# A nanobody against a dynein light chain

Target, a dynein light chain from Panagrolaimomorpha: MKALTSPTLSSSSTSSTTINDDSIEPRITIKTVETENQKLLYAQQIIRELILSGKREEKDVAAKLKQSFDKTFGGTWHCIVGTSFGANLTHLENSFLYFYVENFAVMIFKCV

Starting nanobody (VHH): EVQLVESGGGLVQAGGSLRLSCVASGITISGKFMAWYRQPPGNERDWVATISRWEILYADSVKGRFTVSRDNAKNTLYLQMNSLEPEDTATYYCWDFLYDIWGQGTLVTVSS

Modelled complex:
Amino acid sequence: MKALTSPTLSSSSTSSTTINDDSIEPRITIKTVETENQKLLYAQQIIRELILSGKREEKDVAAKLKQSFDKTFGGTWHCIVGTSFGANLTHLENSFLYFYVENFAVMIFKCV
Amino acid sequence: EVQLVESGGGLVQAGGSLRLSCVASGITISGKFMAWYRQPPGNERDWVATISRWEILYADSVKGRFTVSRDNAKNTLYLQMNSLEPEDTATYYCWDFLYDIWGQGTLVTVSS
Repeated sequence: MKALTSPTLSSSSTSSTTINDDSIEPRITIKTVETENQKLLYAQQIIRELILSGKREEKDVAAKLKQSFDKTFGGTWHCIVGTSFGANLTHLENSFLYFYVENFAVMIFKCV
Repeated sequence: EVQLVESGGGLVQAGGSLRLSCVASGITISGKFMAWYRQPPGNERDWVATISRWEILYADSVKGRFTVSRDNAKNTLYLQMNSLEPEDTATYYCWDFLYDIWGQGTLVTVSS
């Protein structure tokens, strides 16, 4: 399996020692984290598992992330996944994540 | 079908230890993304730890005190809890990501 590995836009702080290099592990770039670090790490584990299982459809990834967040953390979460979008939203304090997985933007948040 | 059954909860003094078990049936747990969660009385469910094929992640509140492991031969996920504190009092749940299945939970009460 070949993935895009030439991220000219990579901010590339020092890459950590890879534990197991399955050719290419998805690159995650953090944009905004306004929530506990545990939620960010949890979202990353879900993303990695979805990629491993071959689930790449933006709508399906968003649905699984939202559902998993609702069940794990309670409340009503929302998730947007896409390669190009603008967003303007108001979210609850301590309830916003925004990061990239390769070229896909992932936005997870609570509004009410 | 797929079921998860937790056991090993009980009353323990602060500073003590317990090991929780989660026996799975209907699936083989080797290499699967699974987690431990807990719900303190009157509070929302909190993430405790996840185990995937890549890594085990712990919530900051339990890091260094709790250890997740699995025994593939017994199809069982474990949570070893050491140096227990009254704040660890909760019902502990095992969760499987793929099937989105929770166990019924096992109550842990840590007395001061």

The site is a largely helical face of the target, where L41, Y42, I46 and L50 lie among polar and charged residues such as Q45, R48, E49, K64 and K71. Residues are numbered sequentially along each chain, without an antibody numbering scheme. Every structure and binding effect described here is computed, not measured.

Mutations are always in the binder. Each design is made from and compared with the reference, the best design so far, which begins as the starting nanobody.

## CDR2 and the edges of the site

Q: What do W54→L and L57→H do together in CDR2?

A: Computed binding goes down sharply. In the reference, binder W54 lies against target R48 and L52, and binder L57 against target L41 and Q45. The mutant has no reliable pose. A smaller side chain at 54 or a more polar one at 57 could be responsible.

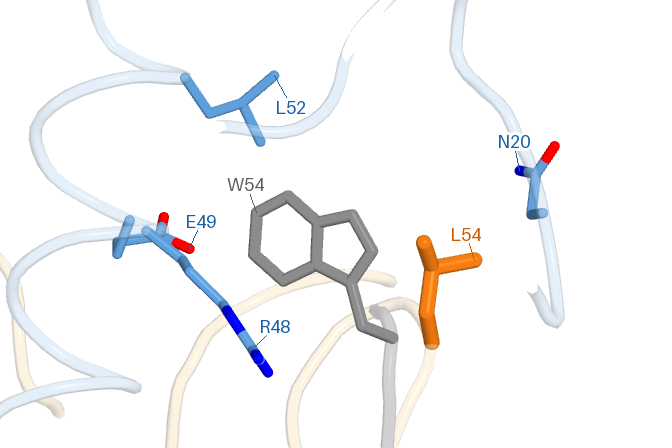
W54→L overlaid on the reference pose near target R48, E49 and L52, with the old side chain gray, the new one orange and target residues blue. Only one of the repeated predictions is pictured each time, with dashes for its possible hydrogen bonds; the text follows the consensus of the predictions, so the two can differ.

Q: How does L57→V fare with D100→E in CDR3?

A: Predicted binding is about the same, so the reference stays. Valine keeps leucine's contacts with target L41 and Q45. The longer acid at 100 trades a salt bridge with target K71 for one with K64, and the backbone of binder D60 gains a hydrogen bond to target Q38. Both mutations preserve side-chain character, which may explain the tolerance.

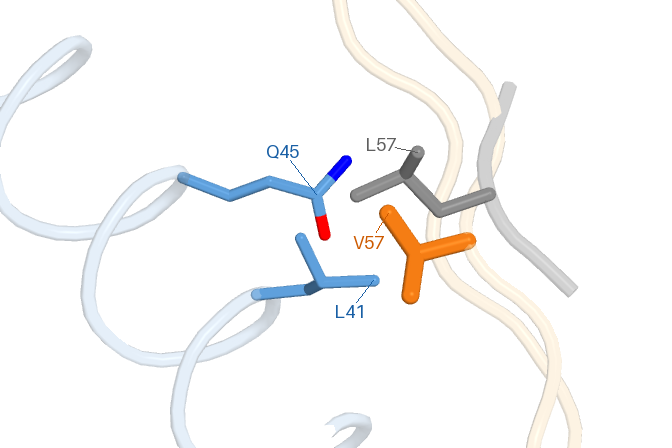
L57→V beside target L41 and Q45.

Q: What follows from S52→F in CDR2 with D100→S?

A: This design is a much poorer predicted binder, with no dependable pose. Binder S52 only grazes target Q45, and D100 pairs with target K71. The new ring may not fit, and serine cannot form the salt bridge, but the two effects cannot be separated.

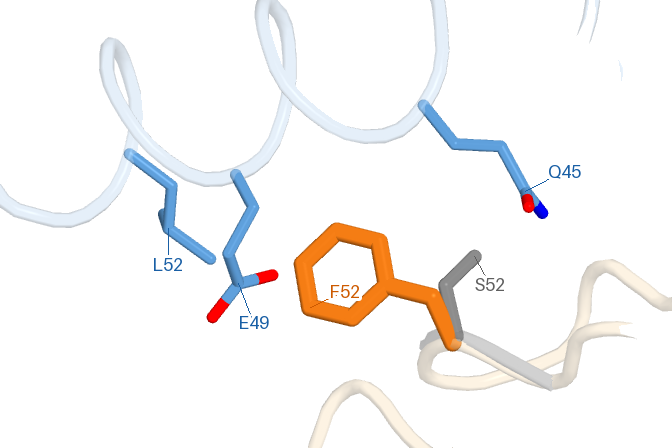
S52→F overlaid on the reference pose near target Q45, E49 and L52.

Q: What does L57→P do alone?

A: It is predicted to bind far worse, and its placement becomes uncertain. Proline has less reach than leucine toward target L41 and Q45. It also restricts the backbone and removes an amide hydrogen, so it may distort CDR2.

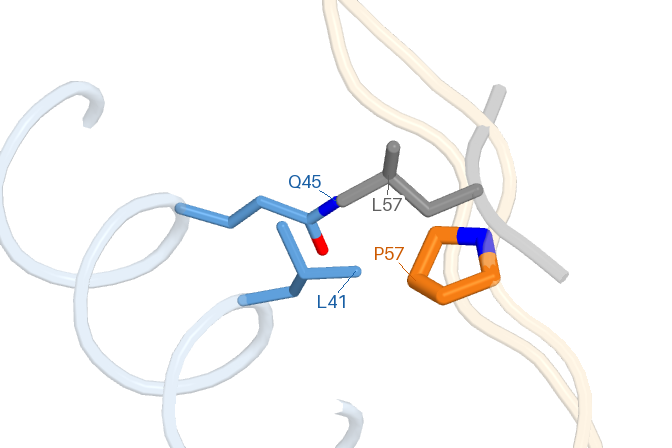
L57→P beside target L41 and Q45.

## The middle of the site

Q: What happens with F33→Y in CDR1 and R53→Y in CDR2?

A: Computed binding falls steeply, and no clear pose emerges. Binder F33 rests on target Q45, I46 and E49, while R53 touches target L52. A hydroxyl at 33 may be costly to bury, though the new ring at 53 could also be at fault.

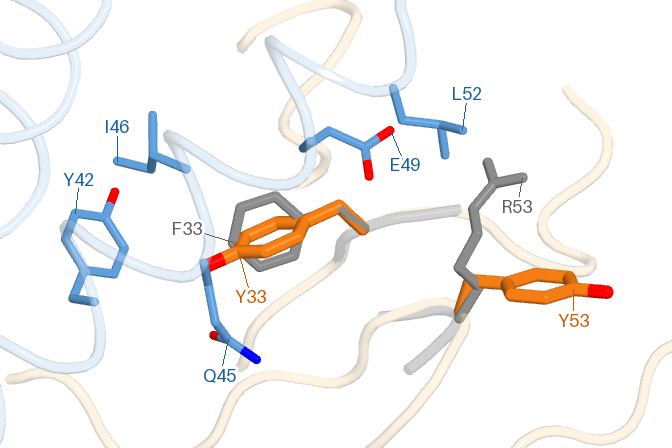
F33→Y and R53→Y overlaid on the reference pose near target Q45, I46, E49 and L52.

Q: And F33→N with L57→Y?

A: The pair gives a poorer predicted binder. Asparagine puts a small polar group where a ring covers target I46, and tyrosine adds bulk and a hydroxyl beside target L41. Either might hurt, and the modelled pose is too uncertain to tell.

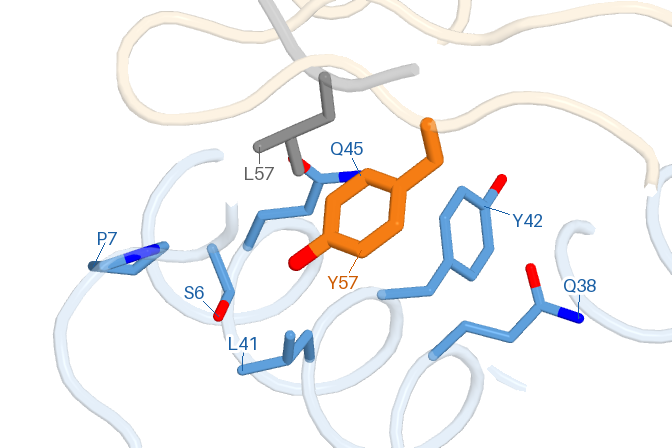
L57→Y near target Q38, L41, Y42 and Q45.

Q: What is the effect of F97→Y in CDR3?

A: Computed binding goes down a long way. Binder F97 nestles among target I46, L50, E49 and K64, and adding a single hydroxyl leaves no trustworthy pose. This partly hydrophobic spot probably lacks room or a hydrogen-bond partner for it.

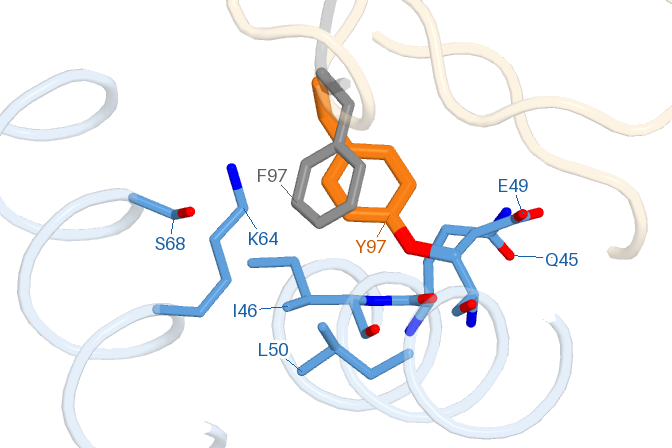
F97→Y among target I46, E49, L50 and K64.

Q: How do T50→I in CDR2 and F97→V compare with the reference?

A: They are predicted to bind worse, with the pose unresolved. Binder T50 touches target Y42 and hydrogen-bonds to Q45, a bond isoleucine's side chain cannot make. Valine at 97 offers much less surface to target I46 and L50. Both losses are plausible causes.

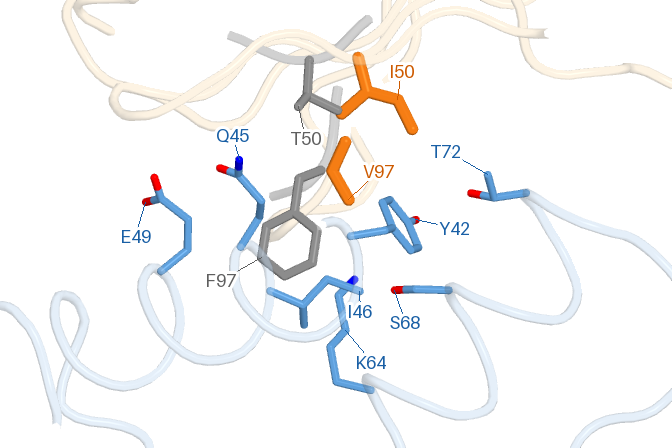
T50→I and F97→V near target Y42, Q45, I46 and K64.

Q: What comes of F33→I with R53→M?

A: The result is a better predicted binder and becomes the reference. The pose shifts: binder I33 keeps target Q45, I46 and E49, adds Y42, and makes a backbone hydrogen bond to E49. Position 53 moves from target L52 to R48, where neutral methionine may be a more comfortable neighbor than arginine.

Binder K32 now meets target E49, and W54 meets target L41 and Q45. Lost are the hydrogen bonds from binder Y37 to target T72 and from binder T50 to target Q45, along with binder W47's contact with target Q38. The gain belongs to the two mutations jointly.

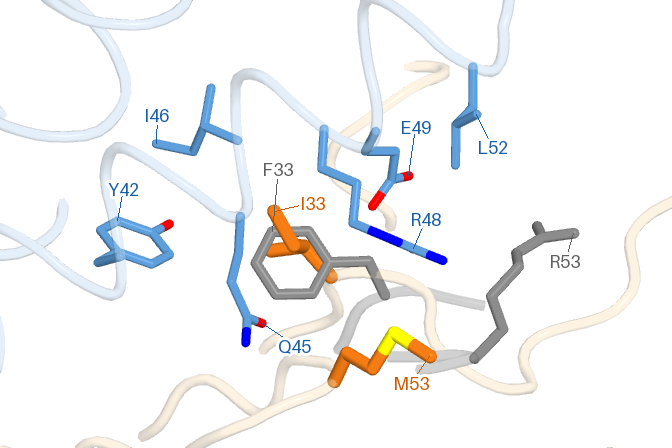
F33→I and R53→M near target Y42, Q45, I46, R48 and E49.

Q: What do I33→W and D100→H do?

A: Computed binding drops heavily, and the model finds no convincing pose. Binder D100 now only brushes target K64 and K71, whereas I33 sits against Y42, Q45, I46 and E49. Crowding by tryptophan seems the likelier cause, although it is not tested alone.

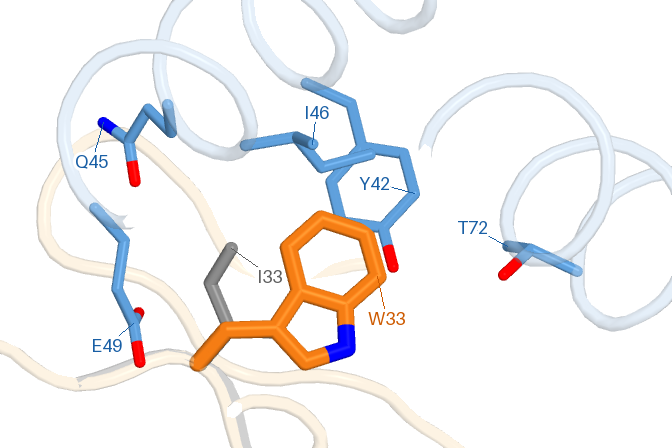
I33→W overlaid on the reference pose near target Y42, Q45, I46 and E49.

## The loops along the target helix

Q: How does E55→K in CDR2 fare?

A: It is a far poorer predicted binder. Binder E55 touches target L41 and hydrogen-bonds to the backbone of Y42, while lysine holds no lasting contact. Binder L98 also leaves target E49. Binder D96 moves away from the like charge of target E49, but that relief evidently does not compensate. A positive charge may suit position 55 badly.

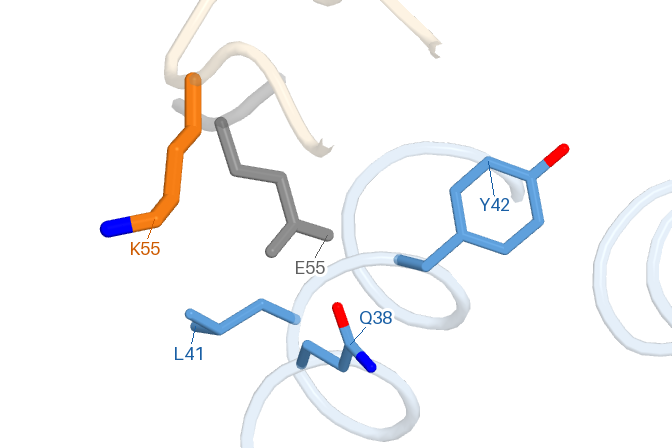
E55→K near target Q38, L41 and Y42.

Q: What about S52→T alone?

A: Computed binding goes up, and T52 is carried into the new reference. Serine touches target Q45, and threonine keeps that contact while also reaching Y42. Its extra methyl group probably fills a little space against the aromatic ring.

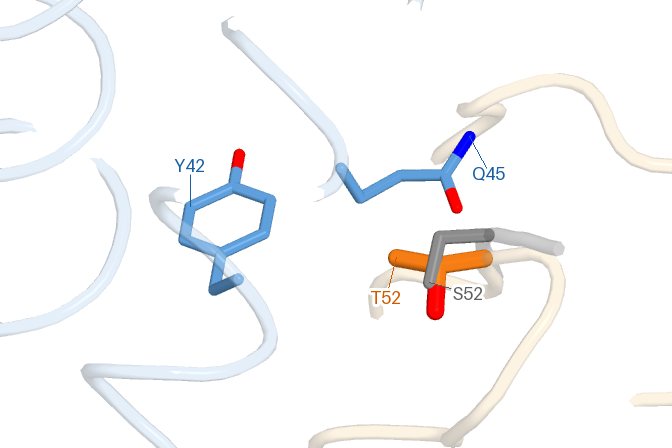
S52→T beside target Y42 and Q45.

Q: What happens when I33→F is combined with F97→L?

A: The design is predicted to bind much worse and has no settled pose. Binder I33 and F97 both lie on target I46 and E49, and F97 also touches target L50 and K64, hydrogen-bonding to the latter through its backbone. Enlarging one while shrinking the other apparently fails to preserve the fit.

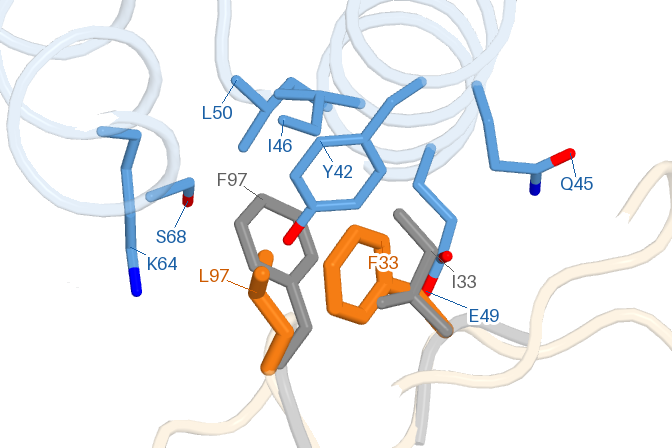
I33→F and F97→L overlaid on the reference pose near target Y42, I46, E49 and L50.

Q: What do E55→L and L57→F do?

A: Computed binding is essentially unchanged, and the reference stays. Binder L55 keeps glutamate's packing on target Q38 and L41 but loses the bond to Y42. Binder F57 keeps leucine's contacts with target Q38, Y42 and F73 and adds T72.

Binder T52 swaps packing for a hydrogen bond with target Q45, which the M53 backbone also bonds to, while M53 and W54 lose target R48 and Q44 respectively. Gains and losses seem to cancel, so an acid at 55 is not essential in this pairing.

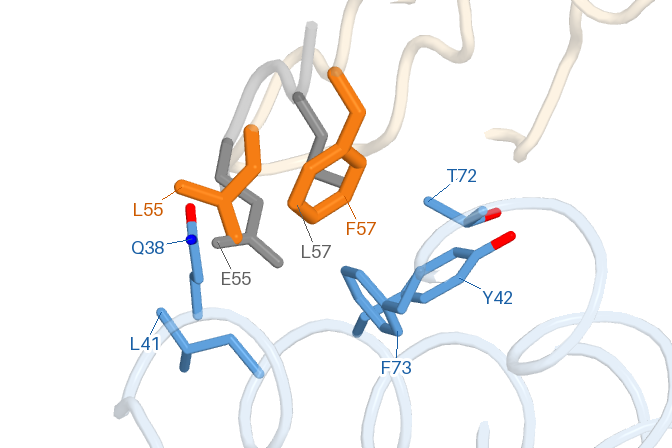
E55→L and L57→F near target Q38, L41, Y42, T72 and F73.

Q: How does G31→A in CDR1 fare with F97→L?

A: Computed binding goes down. Binder A31 retains the backbone hydrogen bond to target Q45. Binder L97 keeps target I46 and K64 but no longer reaches E49 or L50, and binder W54 loses target Q44. The reduced coverage at 97 is a likely cause, though alanine may contribute.

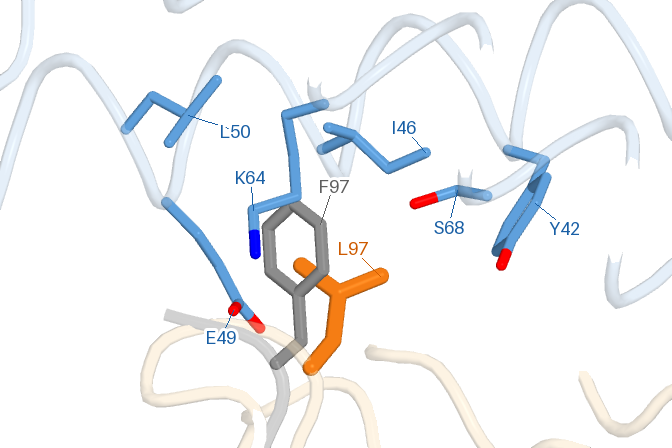
F97→L near target I46, E49, L50 and K64.

Q: What follows from K32→T in CDR1 with L57→I?

A: This is a much poorer predicted binder. Binder K32 lies against the oppositely charged target E49, which threonine scarcely reaches. Binder I57 keeps target Q38 and F73 but loses Y42. Binder E55 loses its bond to target Y42, and binder L98 leaves target K55. A new backbone bond from binder M53 to target Q45 seems too little to offset these losses.

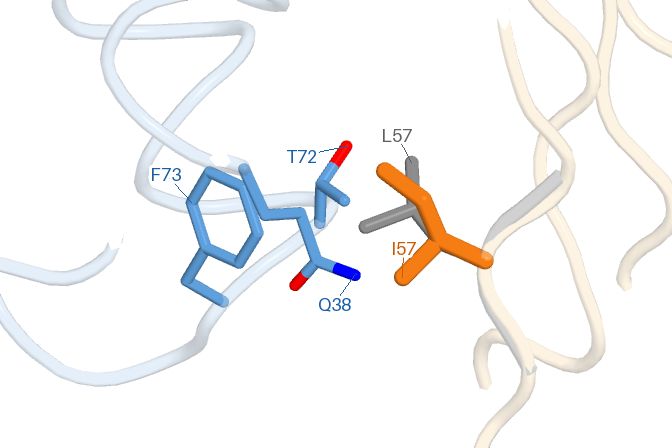
L57→I near target Q38, T72 and F73, with the old binder overlaid on the new pose.

Q: What is the result of T52→L with W54→Q?

A: The design is predicted to bind better and takes over as the reference. Binder L52 keeps target Y42 and exchanges Q45 for L41, a good hydrophobic match. Binder Q54 makes no persistent contact, whereas tryptophan rests on target Q44 and Q45.

Binder M53 leaves target R48 and gains a backbone bond to Q45. The hydrogen bonds from binder E55 to target Y42 and from binder F97 to target K64 disappear. Leucine's packing may outweigh these losses, but neither mutation is tested alone.

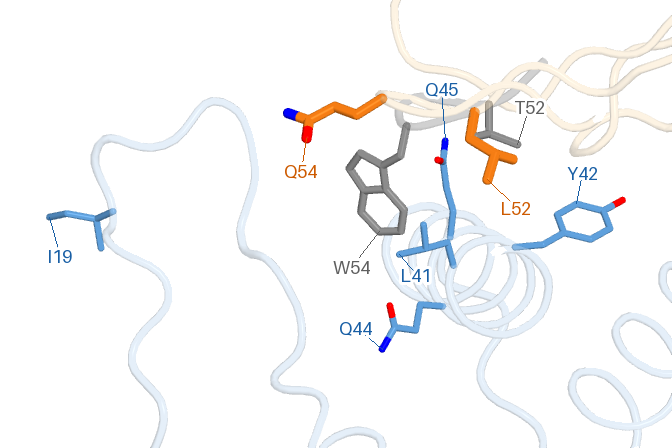
T52→L and W54→Q near target L41, Y42, Q44 and Q45.

## CDR1 and CDR3 around target I46

Q: What does I33→F do by itself?

A: Computed binding goes down sharply, leaving no reliable pose. Binder I33 fits against target Y42, Q45, I46 and E49. Phenylalanine is accommodated here in the starting design, so the ring probably clashes with the shifted pose or the altered CDR2.

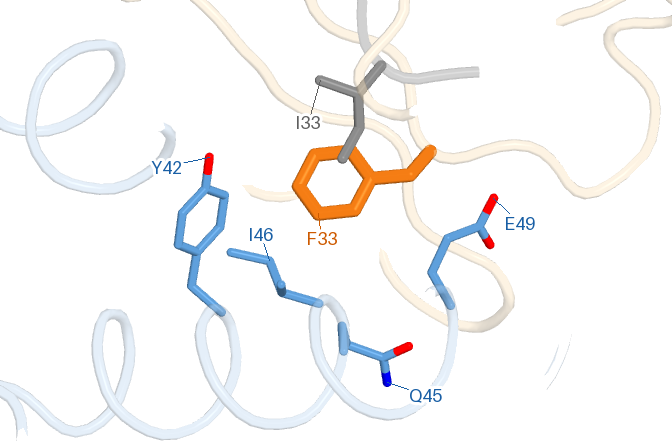
I33→F beside target Y42, Q45, I46 and E49.

Q: How does F97→T fare?

A: It is predicted to bind far worse. The ring's packing on target I46, E49, L50 and K64 gives way to a backbone hydrogen bond with K64. Binder Y37 and W95 pick up target K71, and binder L98 moves from target S53 to L50. These additions apparently cannot replace a large hydrophobic side chain.

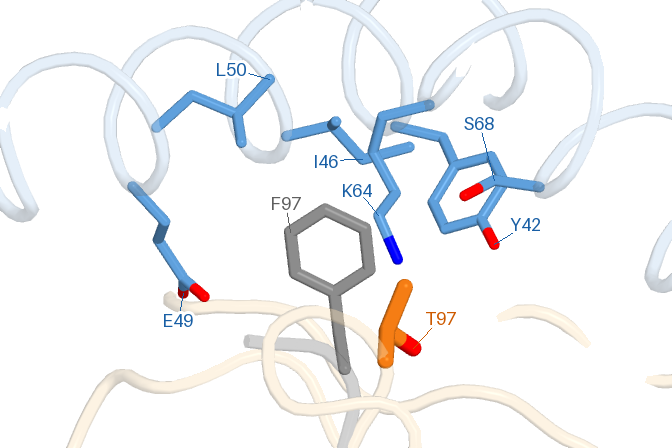
F97→T near target I46, E49, L50 and K64.

## What this target wants

The best design overall carries F33→I, S52→L (by way of threonine), R53→M and W54→Q. It is a far better predicted binder than the start, with moderate confidence in its modelled interface.

Its sequence: EVQLVESGGGLVQAGGSLRLSCVASGITISGKIMAWYRQPPGNERDWVATILMQEILYADSVKGRFTVSRDNAKNTLYLQMNSLEPEDTATYYCWDFLYDIWGQGTLVTVSS

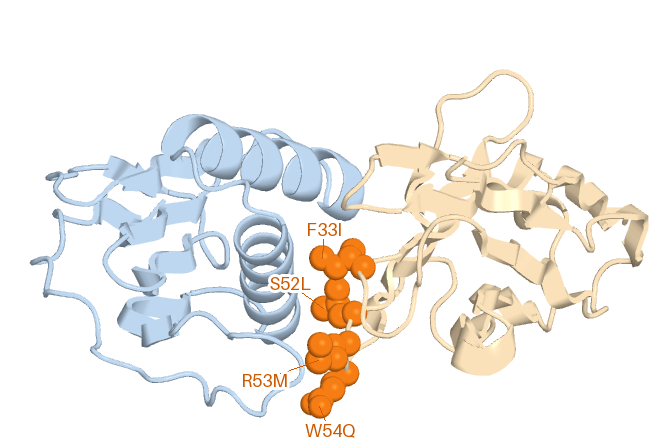
The whole final complex, with the target pale blue, the binder pale orange and side chains that differ from the start as orange spheres.

The predictions favor hydrophobic side chains of the right shape around target Y42 and I46. Binder 97 does best as phenylalanine, covering target I46, E49, L50 and K64, and every design that replaces it fares worse. Binder 33 favors isoleucine over an aromatic ring once the pose has shifted.

In CDR2, the predictions favor leucine at 52, against target L41 and Y42, paired with glutamine at 54, which needs no steady contact of its own. Binder L57 covers target Q38, Y42 and F73. Valine and phenylalanine are each tolerated there alongside another mutation, but the design with isoleucine fares badly, so hydrophobicity alone is no guarantee. Backbone hydrogen bonds from binder G31 and M53 to target Q45, and from binder I33 to target E49, accompany this packing.

The clearest mutations to avoid, each predicted to hurt badly on its own, are tyrosine or threonine at 97, proline at 57, lysine at 55, and a return to phenylalanine at 33.